Designing a minibinder against a GIY-YIG domain-containing protein from Thermofilaceae

Target sequence: MPVLRLVDVTPDTLTLPRKPCVYALLWVRSGKPVPIPRVLAVDPKGILYIASTENLKRRVASNLLKHLQAARQGARTQHRMHAFVIALQYTGMIDKVREDELQLAYKQYPDILTAARVERAVLAAYMKRYGEPPPMNLYLSKKHLLTQPLQPDPELLEALGLPRAT

Starting binder sequence: MKEDIEFFKREYKKIFEKYMDGKINRKEFRKKVKELLKKLPEEVKEELKKRLFFFSIFELLEKFS

All structures and outcomes here are computed, with each design judged at its predicted interface, and none is measured.

What happens with leucine in place of Phe16, in the binder's first helix? Prediction: affinity is essentially unchanged, so the starting design remains the baseline, the design to beat. Phenylalanine lies against the target's Met127 and Gly131. The smaller leucine keeps only Gly131, while the binder's Met20 picks up target Ala124. An aromatic ring seems dispensable here.

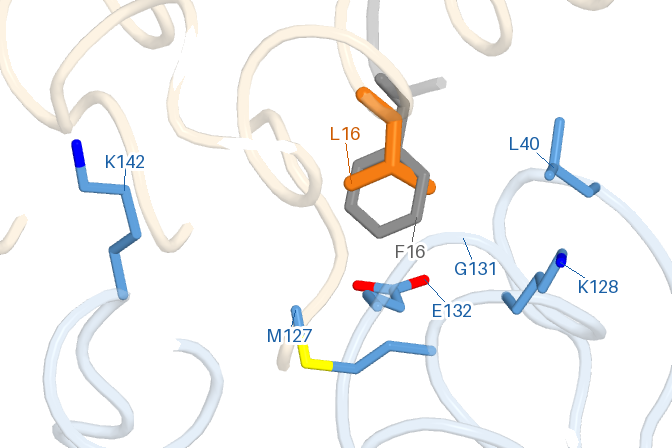
Leucine in place of Phe16 near target Met127 and Gly131, with the old side chain gray, the new one orange and target residues blue. Dashes in these pictures mark polar contacts in a single prediction; the text follows the consensus of the predictions, so the two can differ.

How does the binder fare with leucine in place of Met20, proline in place of Phe54 and lysine in place of Phe58? Prediction: affinity rises, and this mutant becomes the baseline. Leu20 trades methionine's firm contact with target Met127 for light ones with Met127, Lys142 and Leu146. Pro54, in a loop, gives up target Thr91 and grazes Met93. Neither residue at 58 steadily engages the target. Proline may stiffen the loop, but no single substitution can be credited.

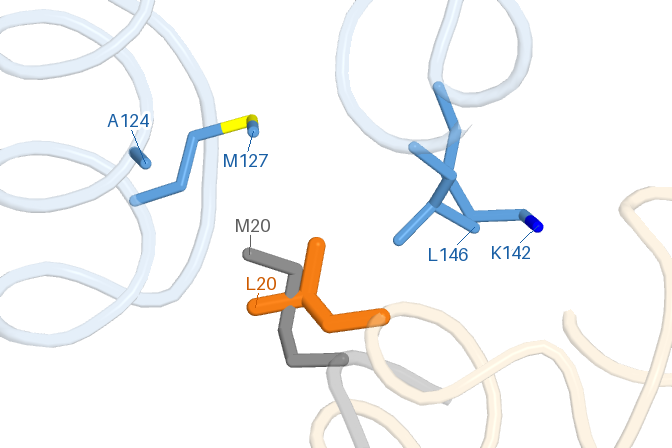
Leucine in place of Met20, with target Ala124, Met127, Lys142 and Leu146.

What about lysine in place of Tyr19 and serine in place of Phe53? Prediction: affinity holds about level, and the baseline stays. Position 19 loses its packing and backbone hydrogen bond with target Lys142. Position 53 loses a hydrophobic patch of target Trp27, Ile36, Pro37, Met93 and Pro135, plus a backbone hydrogen bond to Pro37. However, the binder shifts, and its Phe55 moves from target Tyr90 and Thr91 onto Trp27 and Ile36. One ring standing in for another probably offsets the loss.

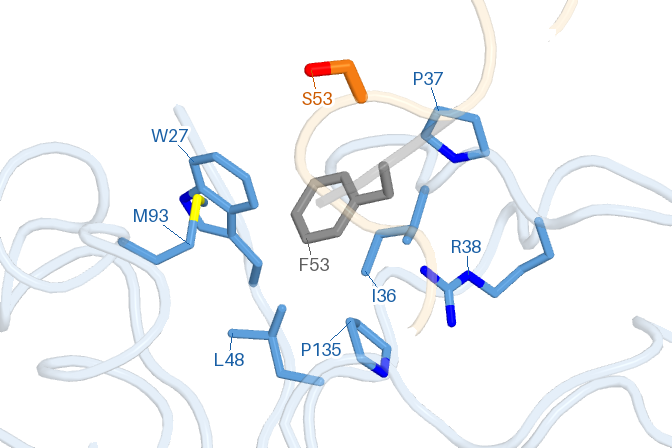
Serine in place of Phe53, with target Trp27, Ile36, Pro37, Met93 and Pro135.

What follows from leucine in place of Phe8 and alanine in place of Gly22? Prediction: affinity falls, and the mutant is set aside. Phe8, in the first helix, brushes target Val39, and Gly22, in the loop after it, brushes target Leu146. Neither replacement keeps a lasting contact. Such faint contacts explain little, and either substitution could be responsible.

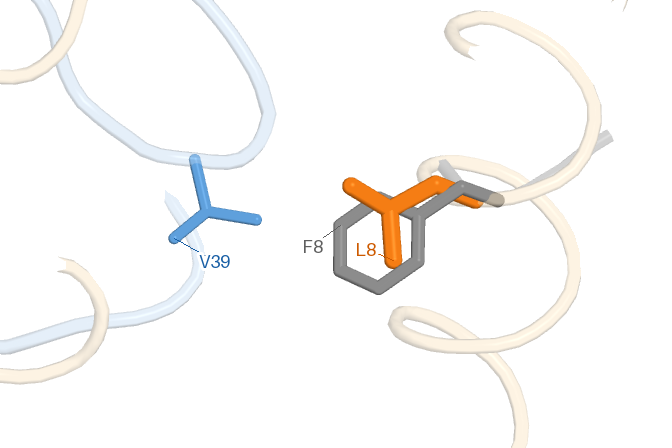
Leucine in place of Phe8, beside target Val39.

What do alanine in place of Phe16 and phenylalanine in place of Leu52 do? Prediction: affinity falls sharply, so neither is kept. Ala16 loses target Met127 and scarcely reaches Gly131, while Phe52, in the third helix, still meets target Val39. The binder's Phe8 and Lys9 gain contacts, but its Tyr19 leaves target Lys142 and its Phe53 loses the hydrogen bond to target Pro37. A gap at 16, extra bulk at 52, or both may unsettle the fit.

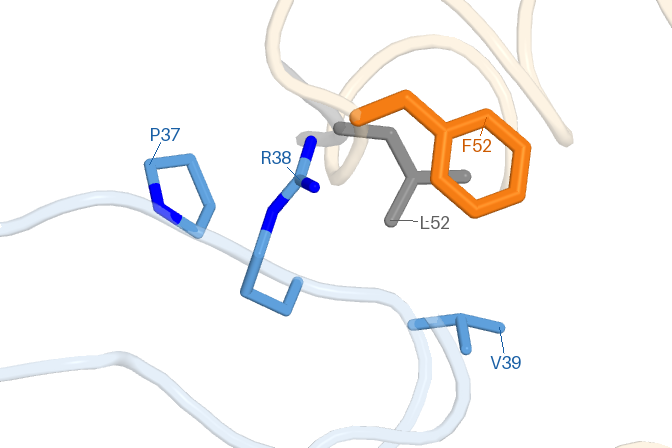
Phenylalanine in place of Leu52, with target Pro37, Arg38 and Val39.

What if the binder's loop has serine in place of Ile57? Prediction: affinity rises, giving a new baseline. Isoleucine rests on target Val39, whereas serine only skims target Glu132. The binder settles differently: Phe8 now meets target Val39, Lys9 meets target Leu40, and Phe55 reaches target Trp27, while Phe53 leaves Trp27, Ile36 and its hydrogen bond to Pro37. Removing a hydrophobic contact can evidently help, perhaps because isoleucine's bulk obstructs this arrangement.

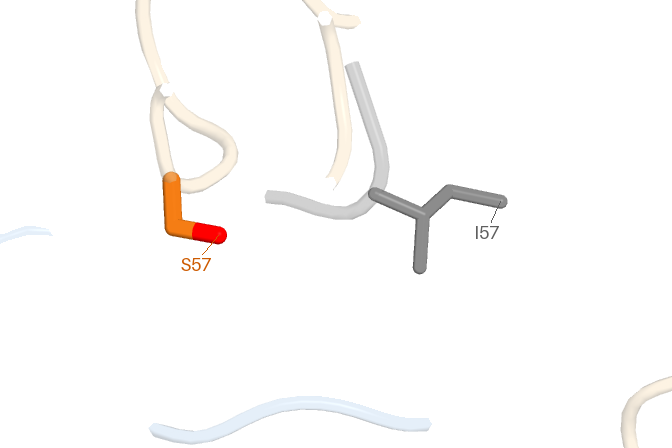
Serine in place of Ile57, with the old binder laid onto the new pose and no target residue near enough to draw.

What is the effect of glutamate in place of Asp21 and phenylalanine in place of Arg30? Prediction: affinity rises, and both substitutions join the baseline. Glu21 just reaches target Leu146, which aspartate does not. Position 30, in the second helix, has no regular target contact before or after. The contacts hardly account for the gain, though glutamate generally suits a helix better than aspartate.

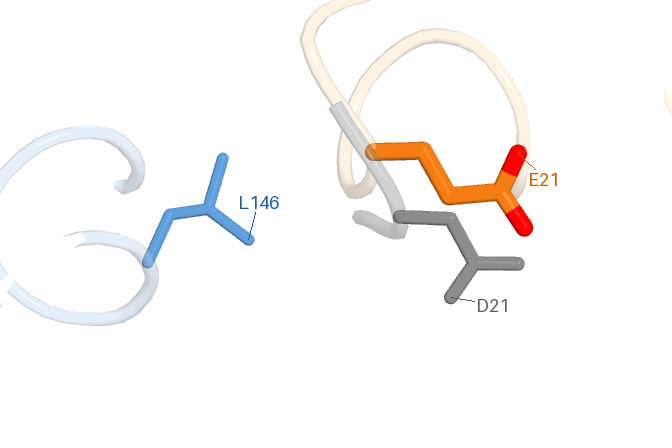
Glutamate in place of Asp21, beside target Leu146.

How does a mutant with leucine in place of Tyr12 and alanine in place of Tyr19 compare? Prediction: affinity drops steeply, and the mutant, with no reliable modelled placement, is discarded. In the baseline, Tyr12 nestles against target Val39, Leu40 and Gly131 and hydrogen-bonds to the Gly131 backbone, while Tyr19 lies on target Lys142. Leucine cannot make that side-chain bond. Since an earlier mutant tolerates losing Tyr19, Tyr12 is the likelier cause, though it is not isolated.

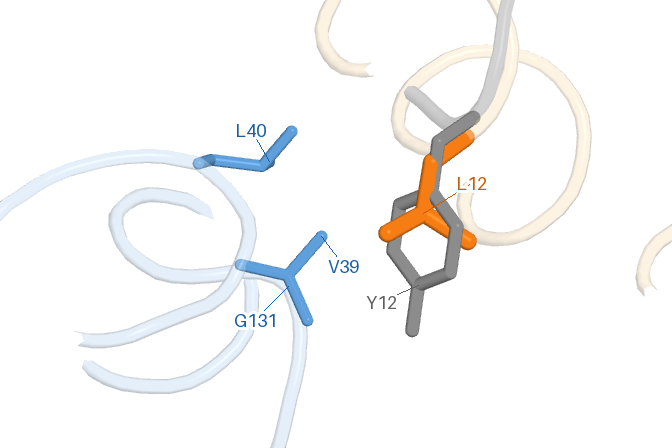
Leucine in place of Tyr12, laid onto the baseline's pose near target Val39, Leu40 and Gly131.

What comes of isoleucine in place of Leu52? Prediction: affinity falls a long way, and leucine stays. Leucine touches both Arg38 and Val39 of the target, but isoleucine keeps only Val39, and the binder's Lys58 loses a hydrogen bond to the backbone of target Tyr90. These side chains are the same size and differ in where they branch, so this site appears to demand a particular shape.

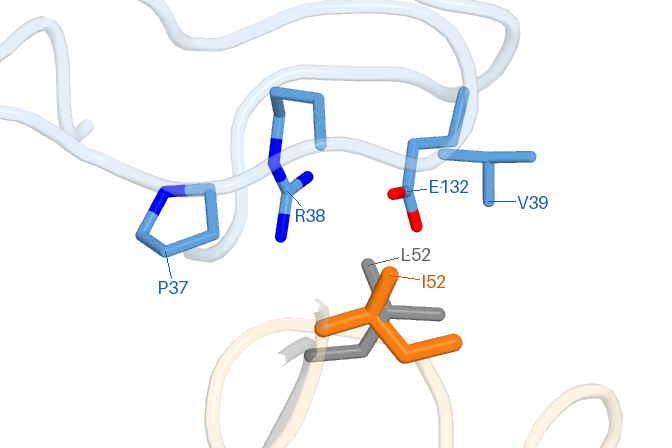
Isoleucine in place of Leu52, with target Pro37, Arg38, Val39 and Glu132.

What about histidine in place of Lys9 and tyrosine in place of Leu20? Prediction: affinity falls, leaving the baseline as it is. His9 exchanges lysine's contact with target Leu40 for a hydrogen bond to the Val39 backbone. Tyr20 presses against target Ala124, Met127, Lys142 and Leu146, where leucine makes only light contact. The decline is not obvious from these changes, and a larger footprint is no guarantee of improvement.

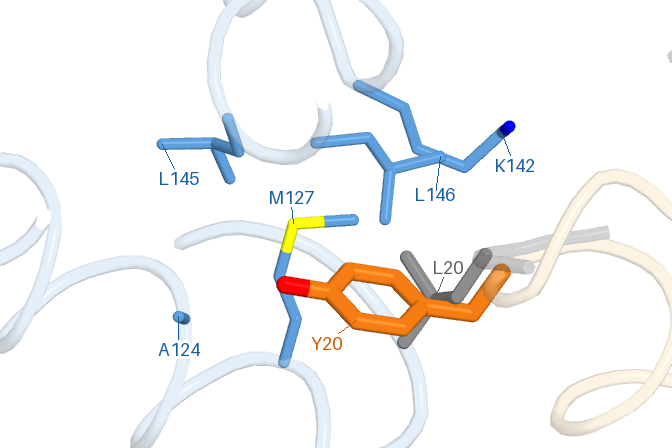
Tyrosine in place of Leu20, with target Ala124, Met127, Lys142 and Leu146.

What happens with tryptophan in place of Phe8, valine in place of Lys9 and proline in place of Lys58? Prediction: there is a large fall in affinity, and none is carried forward. Trp8 and Val9 retain target Val39 and Leu40, respectively. Pro58, in the fourth helix, still touches target Tyr90 but lacks lysine's hydrogen bond to its backbone. The binder's Tyr19 also loses target Lys142, and its Leu52 loses target Arg38. The missing bond may contribute, but the substitutions cannot be separated.

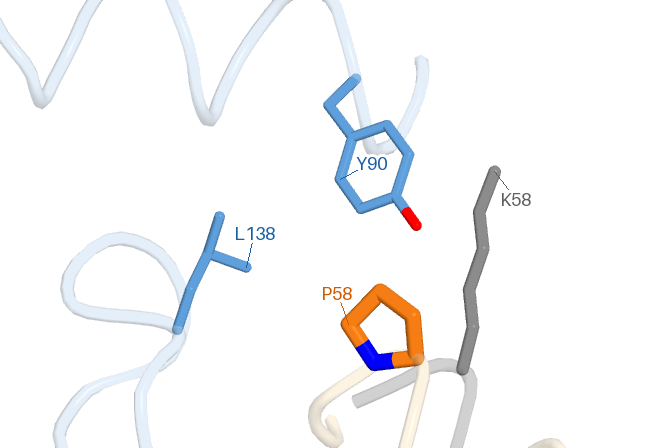
Proline in place of Lys58, with target Tyr90 and Leu138.

What does tyrosine in place of Phe55 do in the binder's loop? Prediction: affinity barely moves, and phenylalanine is retained. Both rings sit among target Trp27, Ile36, Pro37, Met93 and Pro135, and both residues hydrogen-bond through their backbone to target Arg38. The patch seems to accommodate the added hydroxyl without rewarding it.

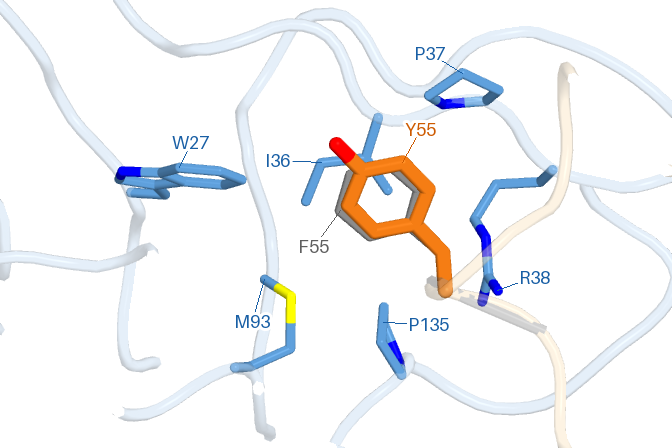
Tyrosine in place of Phe55, with target Trp27, Ile36, Pro37, Arg38, Met93 and Pro135.

How does the binder respond to methionine in place of Leu20, phenylalanine in place of Pro54 and isoleucine in place of Ser57? Prediction: affinity falls heavily, and these starting residues are not restored. Met20 regains target Met127, but Phe54 only grazes target Arg38, abandoning proline's contacts with Met93 and Lys96. Ile57 returns to target Val39 and the binder shifts: its Phe53 reclaims the Trp27 patch, its Phe55 leaves Trp27, and its Phe8 and Lys9 lose their contacts. This largely undoes the rearrangement seen with Ser57, suggesting that position 57 helps set the pose.

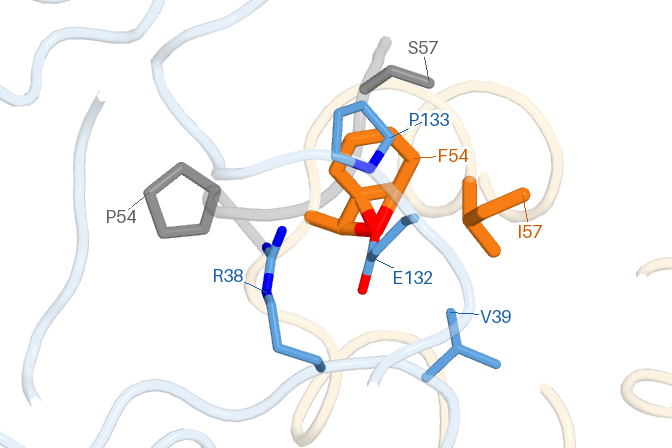
Phenylalanine in place of Pro54 and isoleucine in place of Ser57 near target Arg38, Val39 and Glu132, with the old binder laid onto the new pose.

What follows from leucine in place of Lys9, alanine in place of Tyr12 and glycine in place of Leu60? Prediction: affinity falls drastically, no trustworthy bound arrangement emerges, and the baseline stands. There, Lys9 leans on target Leu40, and Leu60 lightly meets target Val39 and Glu132. Alanine removes Tyr12's ring and its hydrogen bond to target Gly131, again casting suspicion on that position, although glycine could also weaken the fourth helix.

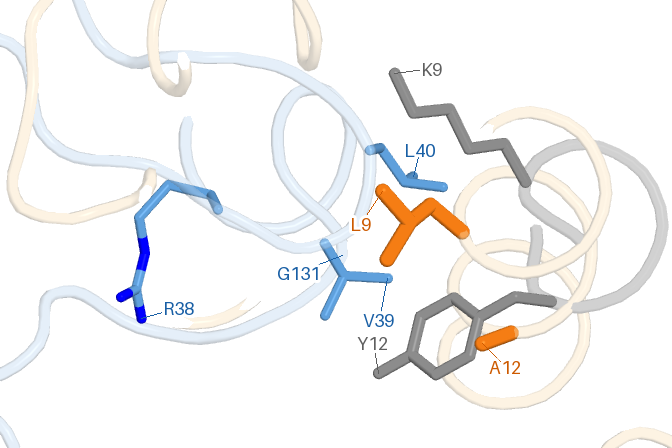
Alanine in place of Tyr12 and leucine in place of Lys9, laid onto the baseline's pose near target Val39, Leu40 and Gly131.

What if there is threonine in place of Phe55? Prediction: affinity falls far below the baseline's, so Phe55 stays. Threonine keeps target Ile36 and the backbone hydrogen bond to Arg38, and adds a bond to the Pro37 backbone. However, it no longer covers target Trp27, Pro37, Met93 or Pro135. The extra polar contact apparently cannot replace a broad ring on this hydrophobic surface.

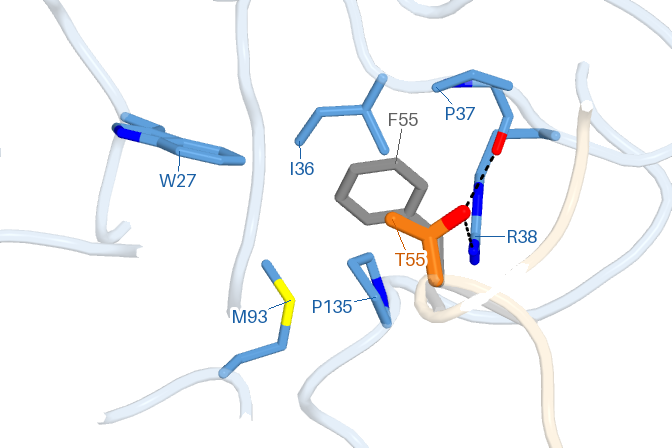
Threonine in place of Phe55, with target Trp27, Ile36, Pro37, Met93 and Pro135.

What about threonine in place of Tyr12, valine in place of Lys13 and arginine in place of Ser56? Prediction: affinity takes a steep fall, the mutant cannot be placed with confidence, and it is dropped. In the baseline, Lys13 rests against target Leu40 and Ser56 hydrogen-bonds to target Glu132. Threonine is probably too short to span Val39, Leu40 and Gly131 as Tyr12 does. Every mutant lacking Tyr12 has lost a dependable pose, though each carries other substitutions.

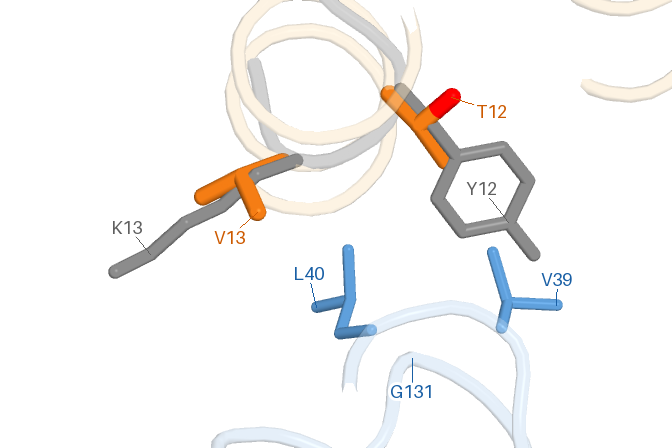
Threonine in place of Tyr12 and valine in place of Lys13, laid onto the baseline's pose near target Val39, Leu40 and Gly131.

What is the result of tryptophan in place of Gly22? Prediction: affinity is much the same, and glycine remains. Glycine only brushes target Lys142 and Leu146, whereas tryptophan spreads over Lys142, Lys143, Leu146 and Thr147, and the binder's Leu20 firms up against Leu146. These contacts bring no evident benefit, perhaps because they lie at the interface's exposed edge.

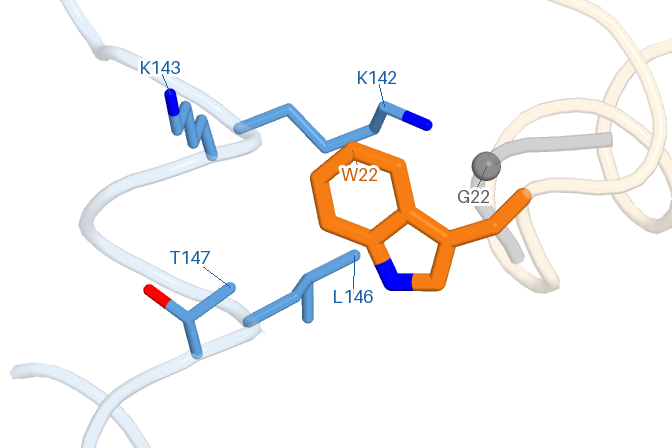
Tryptophan in place of Gly22, with target Lys142, Lys143, Leu146 and Thr147.

How does tyrosine in place of Phe16 fare? Prediction: affinity shows no real change, so the baseline keeps phenylalanine. Tyrosine preserves the contacts with target Met127 and Gly131 but loses Glu132. Together with the leucine result, this suggests that several sizeable side chains can serve here.

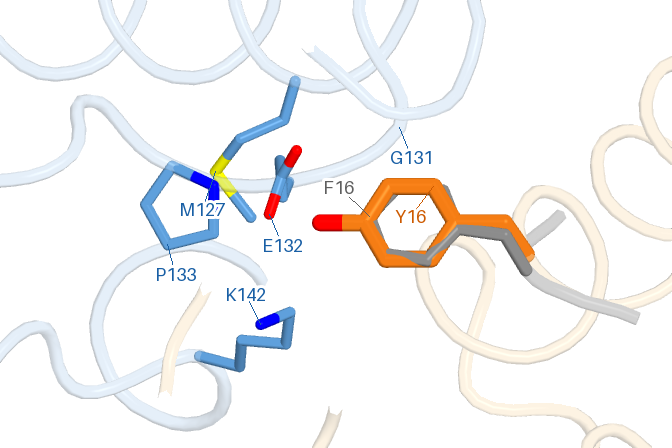
Tyrosine in place of Phe16, with target Met127, Gly131 and Glu132.

What happens with arginine in place of Lys9? Prediction: affinity stays about even, and lysine is kept. Arginine maintains the contact with target Leu40 and adds a hydrogen bond to the Val39 backbone. That bond may do little more than replace one with water.

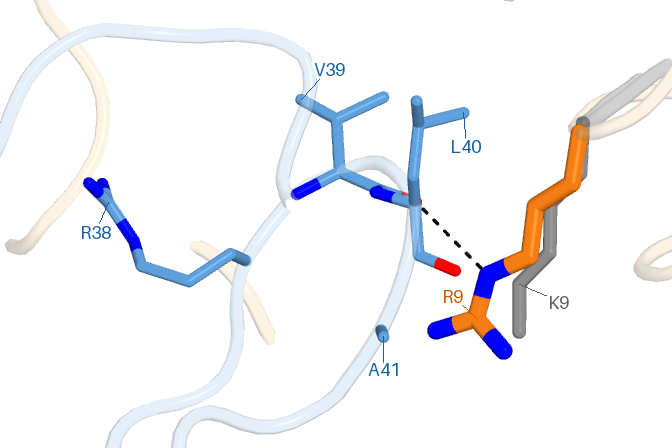
Arginine in place of Lys9, with target Arg38, Val39, Leu40 and Ala41.

The best design overall carries Leu20, Glu21, Phe30, Pro54, Ser57 and Lys58. Its predicted affinity is far above the starting design's, and its interface is modelled with confidence.

Final binder sequence: MKEDIEFFKREYKKIFEKYLEGKINRKEFFKKVKELLKKLPEEVKEELKKRLFPFSSKELLEKFS

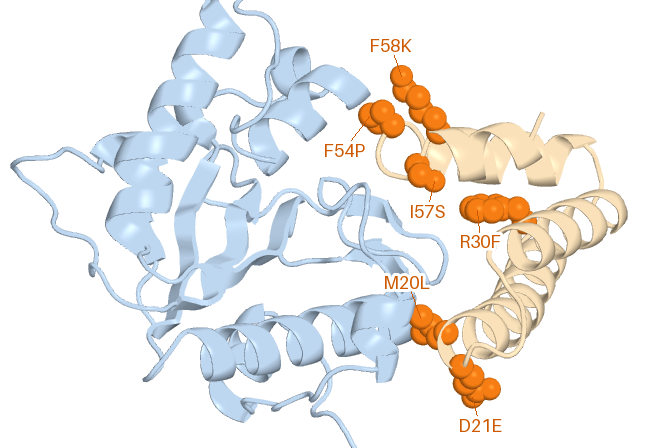
The final complex, with the target pale blue, the binder pale orange and side chains that differ from the start as orange spheres.

The predictions favor an aromatic ring at binder position 55, phenylalanine or tyrosine, over the target's Trp27, Ile36, Pro37, Met93 and Pro135. They favor leucine at 52 against target Arg38 and Val39, and, on less direct evidence, tyrosine at 12, bonded to the target's Gly131 backbone. Serine at 57 is preferred to isoleucine, apparently letting the binder's Phe8 and Lys9 reach target Val39 and Leu40. Position 16 accepts a sizeable hydrophobic or aromatic side chain near target Gly131, and position 9 accepts lysine or arginine.

Supporting contacts, never tested alone, join binder Lys13 to target Leu40, Tyr19 to Lys142, Pro54 to Met93 and Lys96, Ser56 to Glu132, and Lys58 to Tyr90. The predictions argue against replacing Tyr12, using threonine at 55 or putting isoleucine at 52 or 57, and they offer no reward for extra bulk toward the target's Lys142 and Leu146.